# Mutating a nanobody against a glyoxalase

The target is a glyoxalase from the Terrabacteria group.

Target sequence: MPSDHTEPVSAVPEHLHTVTPRLVVRDGGAAIAFYRDAFGAVEIGERFTGPSGELIHAEVRIGDSVVMLTDEPADGAPAGSPESLDGAVSAIMATYWEAVDLAWERAVAAGAEVVYPLADQFYGERGGRLRDPFGQQWMLSQRVEDVSPEEMNLRAARFFSSPT

Starting nanobody, numbered sequentially along the chain, as is the target: QVQLQESGGGLVQPGGSLRLSCSASGSSFSLKTMGWYRQALGKQRELVANIGFNGRAYYIDSVKGRFTISRDNAKNMVYLQMNSLKPEDTAVYFCNALKPGFRGFGPIDDYWGQGTQVTVSS

The predicted pose of the binder on its target:
């Protein structure tokens, strides 16, 4: 008898890469709306929701990258939201933009809080850090200078050795 | 540690100009983001402008085209040229120096001057 022959499936889904962040928040629906307004996020596929309307899983595309979202579980495992952790996070989303000033203004207008303001930094990037309404943190950057490794080491040495 | 001292405030008529100055003490001035903030009576302090490592500025929308921030790293000075002043620009203006973390890593220290009053009134 002939064996069933099914089309091979790509082990890595075409819209994902090897690593994809999954953010835990208390209100994933509100987070999706914020990321649309702040970062131009586009929702991919359908949301999976639980019986009480809680977001089990969603995916949004920001630029060329996907971010997954889930509502914090009621029992707090296996991961908590920043709100449940008194604002603590273990990761900061680092993002690079063709026009960081525009991305910054859009995100702040949408409700992001400034952690430190947008400026040119000694390490060759124009960047700043934002906290979103759900407590997740975002570094927004644009590379503006090609700093050699040697020059970077010199600048970093001054930065770390100068406490004032 | 870092001491900041503002000068140049005062009373000016609408449409007038003022130039604020801020002197900074301490080392590594050129590595810090320098900024001007303002606080109107009964309101929270807000960013007006900042200037980063390479001298590129950032301005809030309400002051774009009217205010110019600049820095002199040799003299440890930062300036705010304020033109076409309006009554809503009335506030105490504060100089700020920010020692940011390296790509978001490490402590973020900021330092503030005592402020200088700007009053725009006829």
């Amino acid at each position: 008898m002939p064996s069933d022959h099914t089309e091979p499936v790509s082990a890595v889904p075409e819209h994902l890469h090897t690593v994809t962040p999954r953010l835990v928040v208390r209100d994933g629906g509100a987070a999706i709306a914020f990321y649309r307004d702040a970062f131009g996020a586009v929702e991919i596929g359908e949301r999976f929701t639980g019986p009480s309307g809680e977001l089990i899983h969603a995916e949004v595309r920001i630029g060329d990258s996907v971010v997954m979202l889930t509502d914090e579980p009621a029992d707090g495992a296996p991961a908590g939201s920043p709100e449940s952790l008194d604002g603590a996070v273990s990761a900061i989303m680092a993002t690079y933009w063709e026009a960081v000033d525009l991305a910054w203004e859009r995100a702040v207008a949408a409700g992001a809080e400034v952690v430190y303001p947008l400026a040119d930094q000694f390490y060759g990037e124009r960047g700043g850090r934002l906290r979103d309404p759900f407590g997740q943190q975002w570094m927004l950057s644009q590379r503006v200078e090609d700093v050699s490794p040697e020059e970077m080491n010199l600048r970093a040495a001054r930065f770390f050795s100068s406490p004032t | 540690q870092v001491q900041l001292q503002e000068s140049g405030g005062g009373l000016v008529q609408p449409g007038g100009s003022l130039r604020l100055s801020c002197s900074a003490s301490g080392s590594s001035f050129s590595l810090k983001t320098m900024g001007w903030y303002r606080q109107a009576l009964g309101k929270q302090r807000e960013l007006v402008a900042n200037i980063g490592f390479n001298g590129r500025a950032y301005y809030i929308d309400s002051v774009k085209g009217r205010f110019t921030i600049s820095r002199d790293n040799a003299k440890n000075m930062v300036y705010l040229q304020m033109n076409s002043l309006k009554p809503e620009d009335t506030a105490v203006y504060f100089c700020n120096a920010l020692k940011p973390g390296f790509r978001g890593f490490g402590p973020i220290d900021d330092y503030w001057g005592q402020g200088t009053q700007v009053t725009v009134s006829s």

All structures and binding effects here are computational predictions, and none comes from experimental measurement.

## 1. K32Y

The CDR1 mutation K32Y ranks higher than the starting design and is carried into the parent sequence. Lys32 forms a hydrogen bond to the backbone of target Thr164, whereas Tyr32 has no stable contact. The benefit may be indirect: in CDR3, Lys99 gains a backbone hydrogen bond to target Tyr116, and Pro100 now rests against target Phe122 and Phe159.

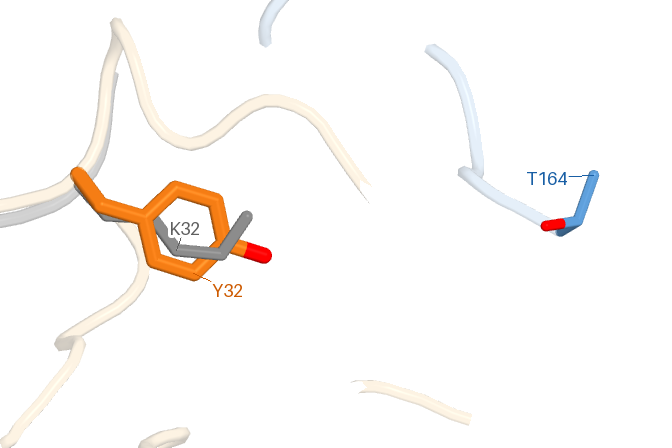
K32Y beside target Thr164, with the old side chain in gray, the new one in orange and the target in blue. Here and below, any dashes link polar atoms that lie close in one sampled model; the description keeps to bonds found in a majority of the models.

## 2. N50S

With N50S, in CDR2, the modelled interaction gets much weaker. Asn50 bonds to the backbone of target Leu118, but the shorter serine merely touches Pro117. Binder Phe53 also loses its backbone pairing with target Asp120, suggesting that the asparagine helps position the loop.

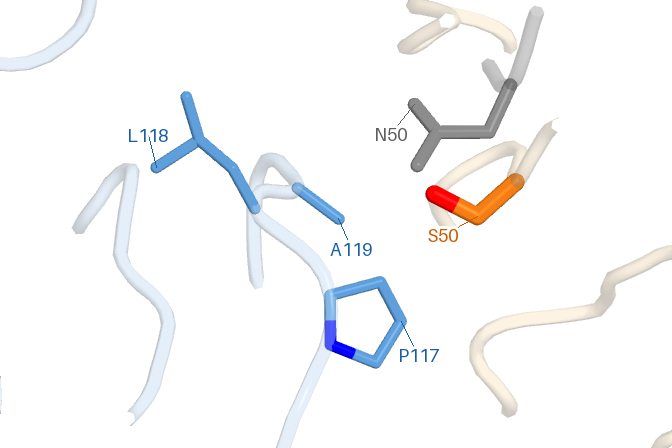
N50S with target Pro117, Leu118 and Ala119.

## 3. N50M

N50M also ranks far below the parent sequence. Methionine reaches target Pro117 but has no amide to bond with Leu118, and the backbone hydrogen bond from binder Ala57 to target Arg126 disappears. Nonpolar contact seems a poor substitute for the polar anchor.

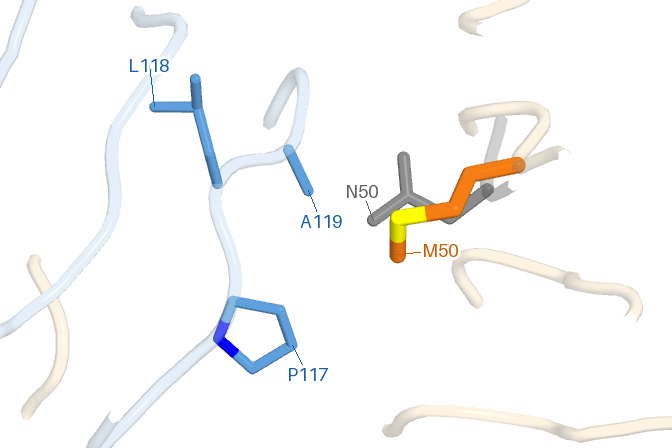
N50M with target Pro117, Leu118 and Ala119.

## 4. L31Y

L31Y, in CDR1, is predicted to be harmless, but brings no gain and is not kept. Like leucine, tyrosine lies against target Phe122, Arg158 and Phe159, and it adds a hydrogen bond to the Arg155 backbone. Binder residues 99 and 101 lose their backbone bonds to target Tyr116, which may offset this.

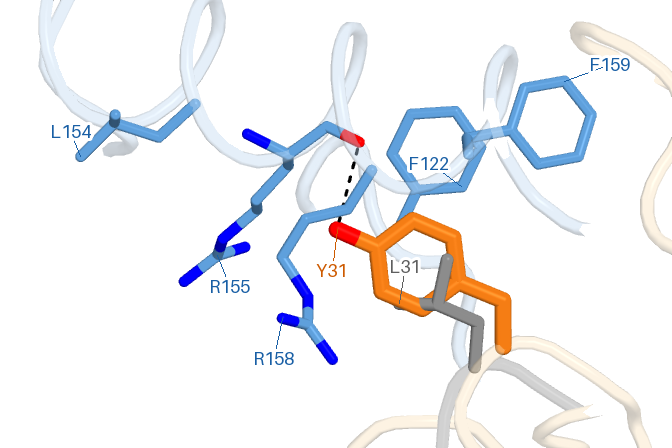
L31Y near target Phe122, Arg155, Arg158 and Phe159.

## 5. G106D

The CDR3 mutation G106D is predicted to be very harmful. Gly106 only grazes target Arg129, and aspartate brushes Arg129 and Tyr116 without forming a salt bridge. Binder Pro100 loses contact with target Phe122. The loop may need glycine's flexibility, or may tolerate an unpaired charge poorly.

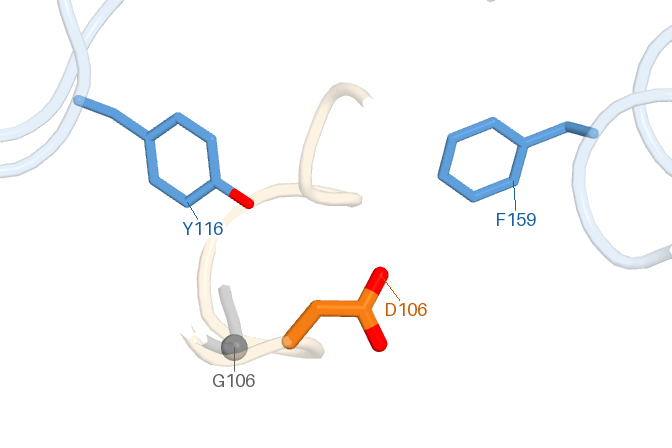
G106D near target Tyr116 and Phe159.

## 6. G104Y

G104Y leaves the ranking about the same, so the parent sequence stands. Tyrosine keeps glycine's backbone hydrogen bond to target Arg129, bonds to the Gly127 backbone and fits against Tyr116, Gln121 and Met139. Binder Arg103, however, stops packing against target Tyr123. This part of CDR3 has room for a ring, but filling it brings no net benefit.

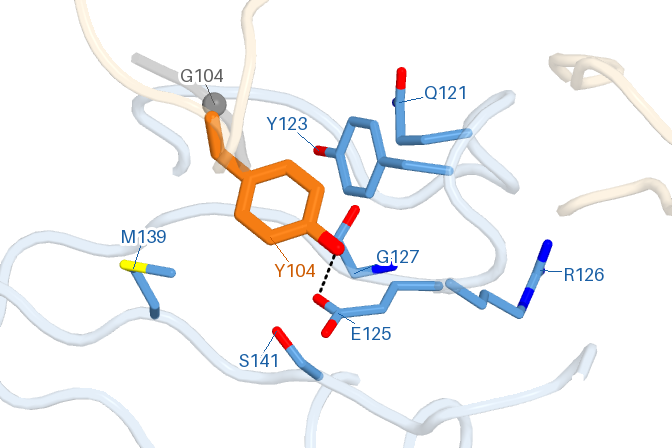
G104Y among target Gln121, Tyr123, Gly127 and Met139.

## 7. L31I

The modelled interaction is essentially unchanged by L31I, and leucine stays. Isoleucine gives up contact with target Arg158 while keeping Phe122 and Phe159, as suits a similarly sized hydrophobic side chain.

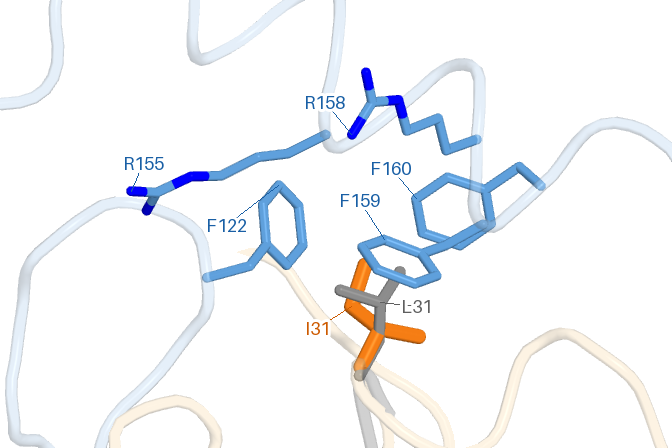
L31I near target Phe122, Arg158 and Phe159.

## 8. G101Y

G101Y, in CDR3, ranks level with the parent sequence and is set aside. Tyrosine retains glycine's backbone hydrogen bond to target Tyr116, adds others to Gln121 and Tyr123, and nestles against Arg129 and Met139. Binder Gly104 meanwhile loses its bond to Arg129, so the loop appears to be trading contacts.

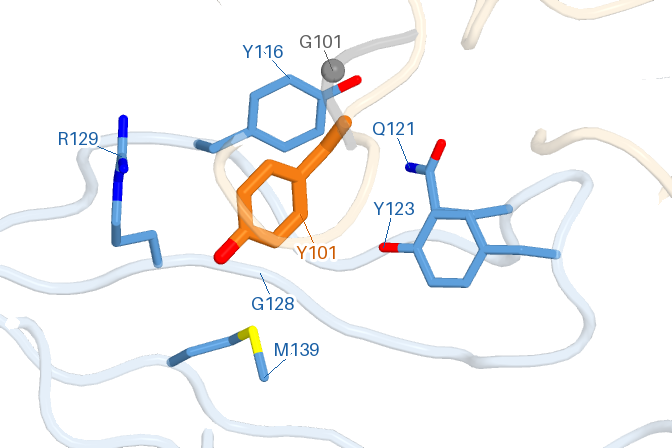
G101Y among target Tyr116, Gln121, Tyr123, Arg129 and Met139.

## 9. G104Q

Predicted to be neutral, G104Q is not adopted either. Glutamine touches target Tyr116 and Gly128 and forms a hydrogen bond to Tyr123. The backbone bond to Arg129 persists with glycine, tyrosine and glutamine alike, which may explain why the side chain matters little.

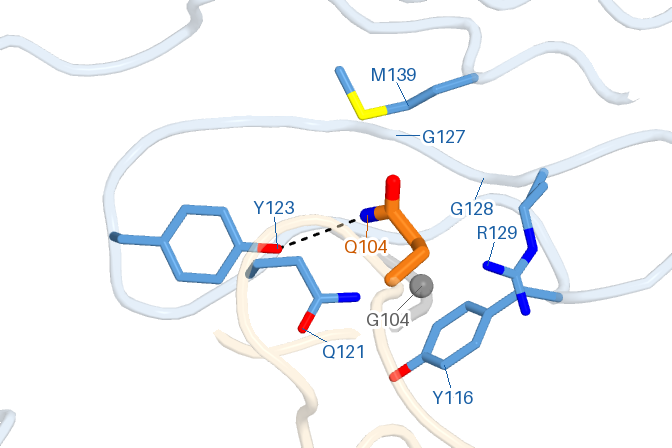
G104Q with target Tyr116, Tyr123, Gly128 and Arg129.

## 10. A57D

A57D, in CDR2, ranks lower than the parent sequence. The backbone of Ala57 forms a hydrogen bond to target Arg126, but Asp57 hardly reaches that residue. Opposite charges yield no salt bridge here, and the lost backbone bond probably contributes to the decline.

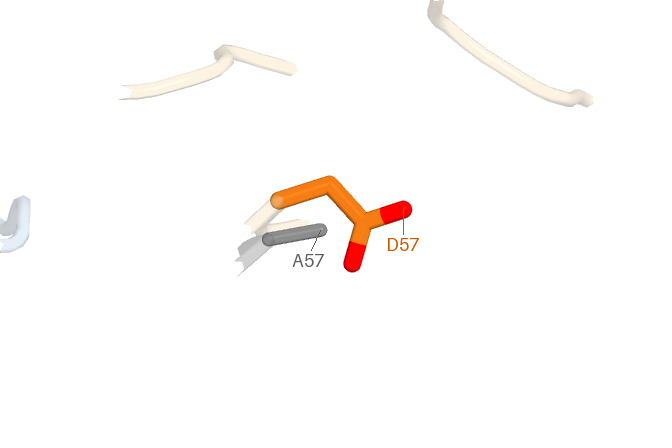
A57D, with no target residue close enough to be drawn.

## 11. R103W

The modelled interaction gets stronger with the CDR3 mutation R103W, which joins K32Y in the parent sequence. Arginine forms a salt bridge with target Glu125 and a hydrogen bond to Tyr96. Tryptophan gives these up, but packs and hydrogen-bonds with Glu125 and keeps the contacts with Tyr123 and Met139. Binder Phe102 also gains target Phe159 and Phe160. The broad indole ring may seat the loop better on this largely nonpolar patch.

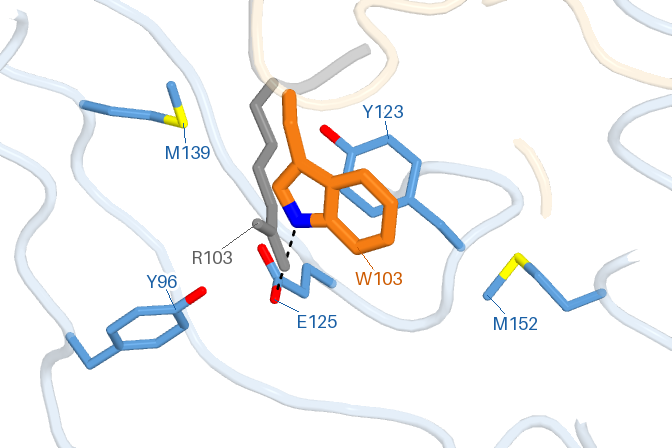
R103W with target Tyr96, Tyr123, Glu125, Met139 and Met152.

## 12. N50I

N50I is predicted to be strongly harmful and is discarded. Isoleucine leans on target Ala119 in place of the hydrogen bond to Leu118, and binder Phe53 and Ala57 both lose their backbone bonds to the target. Serine, methionine and isoleucine all miss the Leu118 bond, making its loss the likely common cause.

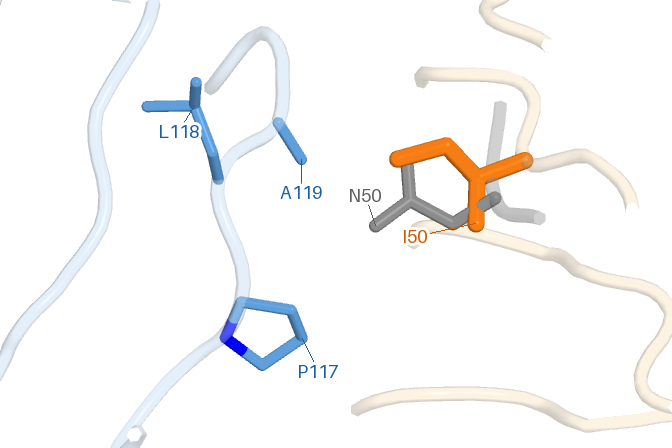
N50I with target Pro117, Leu118 and Ala119.

## 13. L31N

L31N makes no appreciable difference to the ranking, and the parent sequence is retained. Asparagine touches only target Phe159, dropping leucine's contacts with Phe122 and Arg158. Position 31 thus accepts aromatic, aliphatic and polar residues, suggesting that little depends on its exact packing.

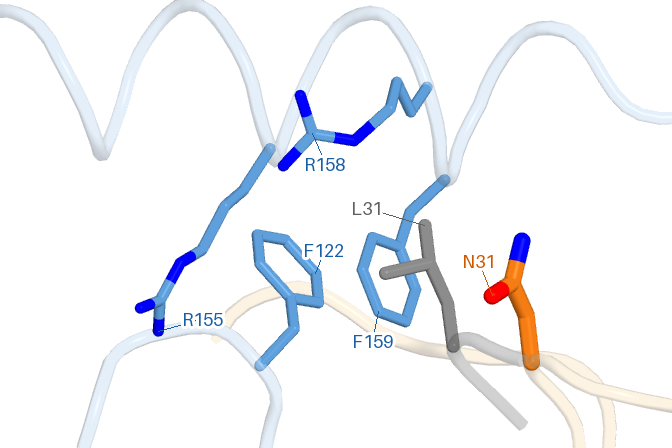
L31N near target Phe122, Arg158 and Phe159.

## 14. P100A

P100A, in CDR3, is predicted to be harmless but no improvement, so proline remains. Its ring lies against target Phe122 and Phe159, while alanine contacts Tyr116 instead. Binder Phe102 picks up target Met152, so the loop may compensate by shifting.

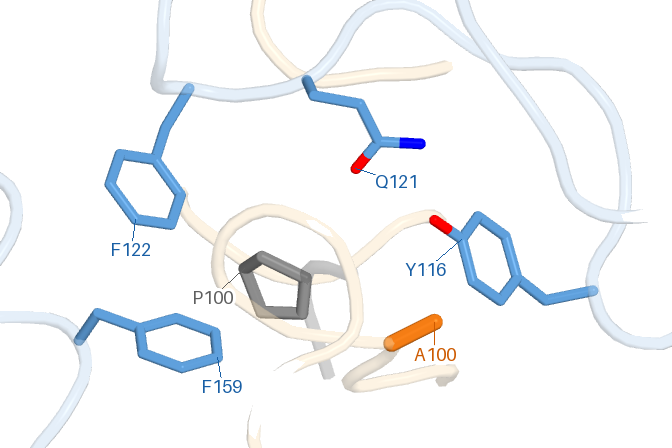
P100A near target Tyr116, Phe122 and Phe159.

## 15. T33V and K99E

Together, T33V in CDR1 and K99E in CDR3 rank higher, and both enter the parent sequence. Valine rests on target Ala119 as threonine did, and glutamate keeps lysine's backbone bond to Tyr116 and its contact with Phe159. Nearby, binder Ser28, Leu31 and Tyr32 gain contacts with target Ser162, Arg155 and Phe159, respectively. CDR1 may settle better, but neither mutation is tested alone, so the credit cannot be assigned.

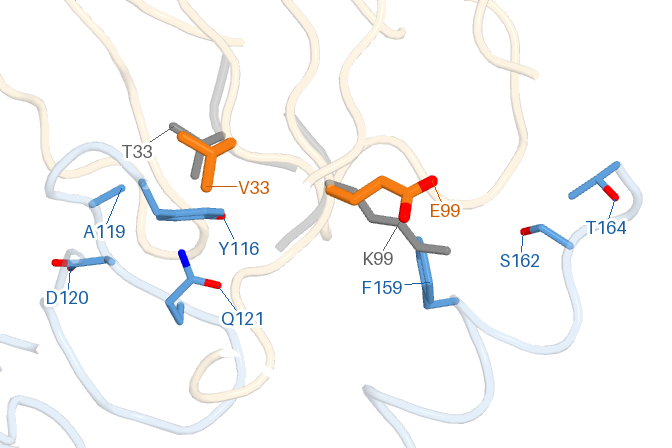
T33V and K99E near target Tyr116, Ala119 and Phe159.

## 16. W103R

Reverting with W103R makes the modelled interaction weaker, so tryptophan stays. Arginine restores the salt bridge with target Glu125 and touches Met139, but loses the contact with Met152 that tryptophan makes in this parent sequence. Both residues engage Tyr123. Aromatic packing again seems worth more here than the charge pair.

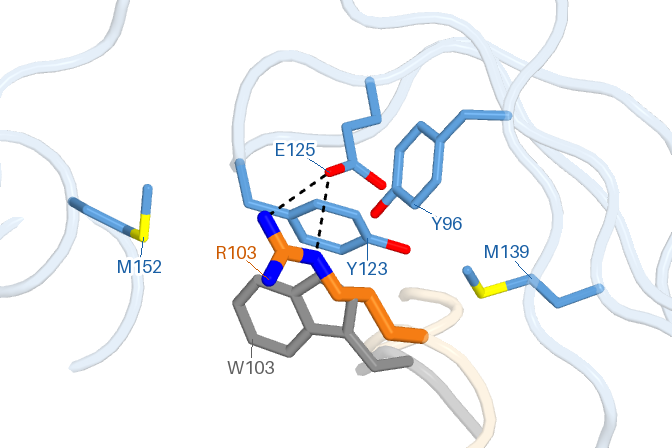
W103R with target Tyr123, Glu125, Met139 and Met152.

## 17. S28G and F102D

The mutant combining S28G in CDR1 with F102D in CDR3 ranks far lower and is dropped. Glycine loses serine's hydrogen bond to target Ser162 and its contact with Phe159. Aspartate forms a salt bridge with Arg129, but abandons the backbone bond to Tyr123 and the aromatic cluster of Phe122, Phe159 and Phe160. Losing that cluster is a plausible cause, although the two effects cannot be separated.

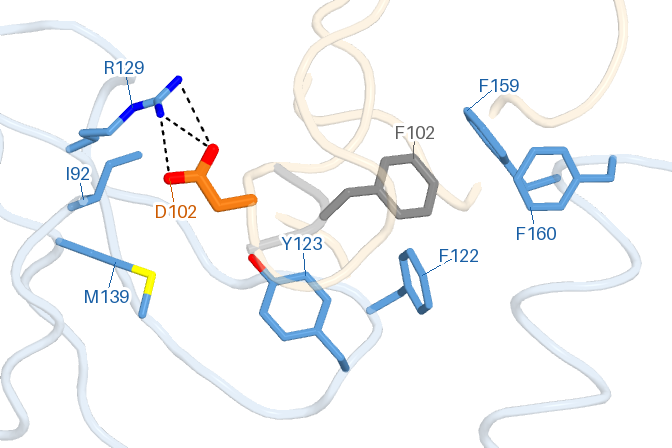
F102D near target Phe122, Tyr123, Arg129, Phe159 and Phe160.

## 18. I108D

I108D, in CDR3, greatly weakens the modelled interaction and is rejected. Ile108 covers target Val115 and Tyr116, whereas aspartate makes no lasting contact. A carboxylate is costly to strip of water, which probably makes it unsuitable for this nonpolar surface.

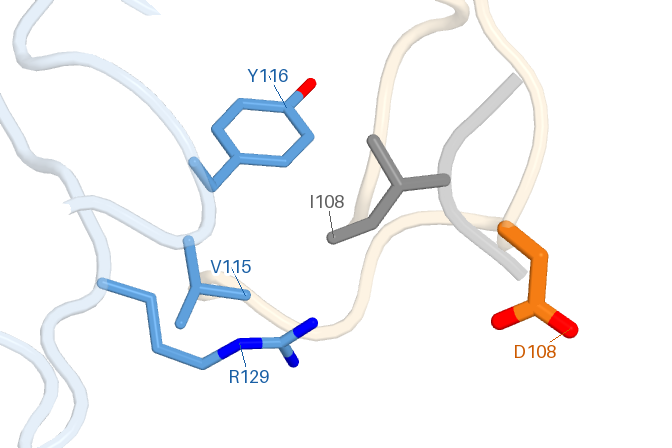
I108D near target Val115, Tyr116 and Arg129.

## What the predictions favor

The best design is mutant 15, carrying K32Y, T33V, K99E and R103W. It ranks far higher than the starting nanobody, and its interface is predicted with confidence.

Final sequence: QVQLQESGGGLVQPGGSLRLSCSASGSSFSLYVMGWYRQALGKQRELVANIGFNGRAYYIDSVKGRFTISRDNAKNMVYLQMNSLKPEDTAVYFCNALEPGFWGFGPIDDYWGQGTQVTVSS

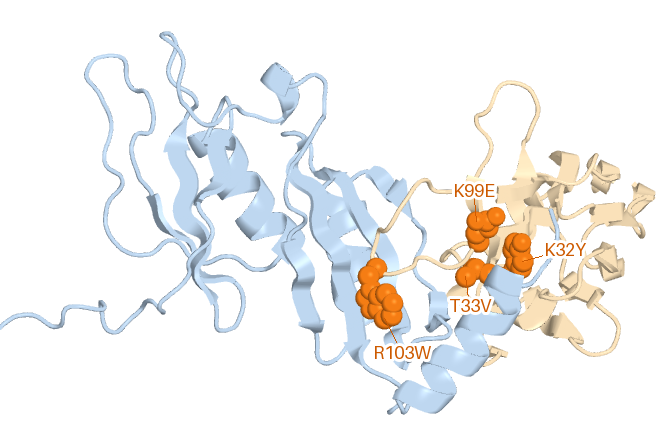
The final complex, with the target in pale blue, the binder in pale orange and the side chains that differ from the start as orange spheres.

In CDR2, the predictions favor precise hydrogen bonding: Asn50 to the backbone of target Leu118, supported by backbone bonds from Phe53 to target Asp120 and from Ala57 to target Arg126.

In CDR3, they favor large hydrophobic side chains: Trp103 against target Tyr123 and Met152, Ile108 against target Val115 and Tyr116, and probably Phe102 among the target's phenylalanines. Tyrosine is preferred to lysine at binder position 32, and Val33 and Glu99 are favored as a pair. Binder positions 31, 100, 101 and 104 tolerate the mutations tried, though extra contacts there bring no predicted gain.

The changes to avoid are replacing Asn50, placing aspartate at binder positions 57, 106 or 108, and combining S28G with F102D. On this target, the predictions give no reason to sacrifice aromatic packing for a salt bridge.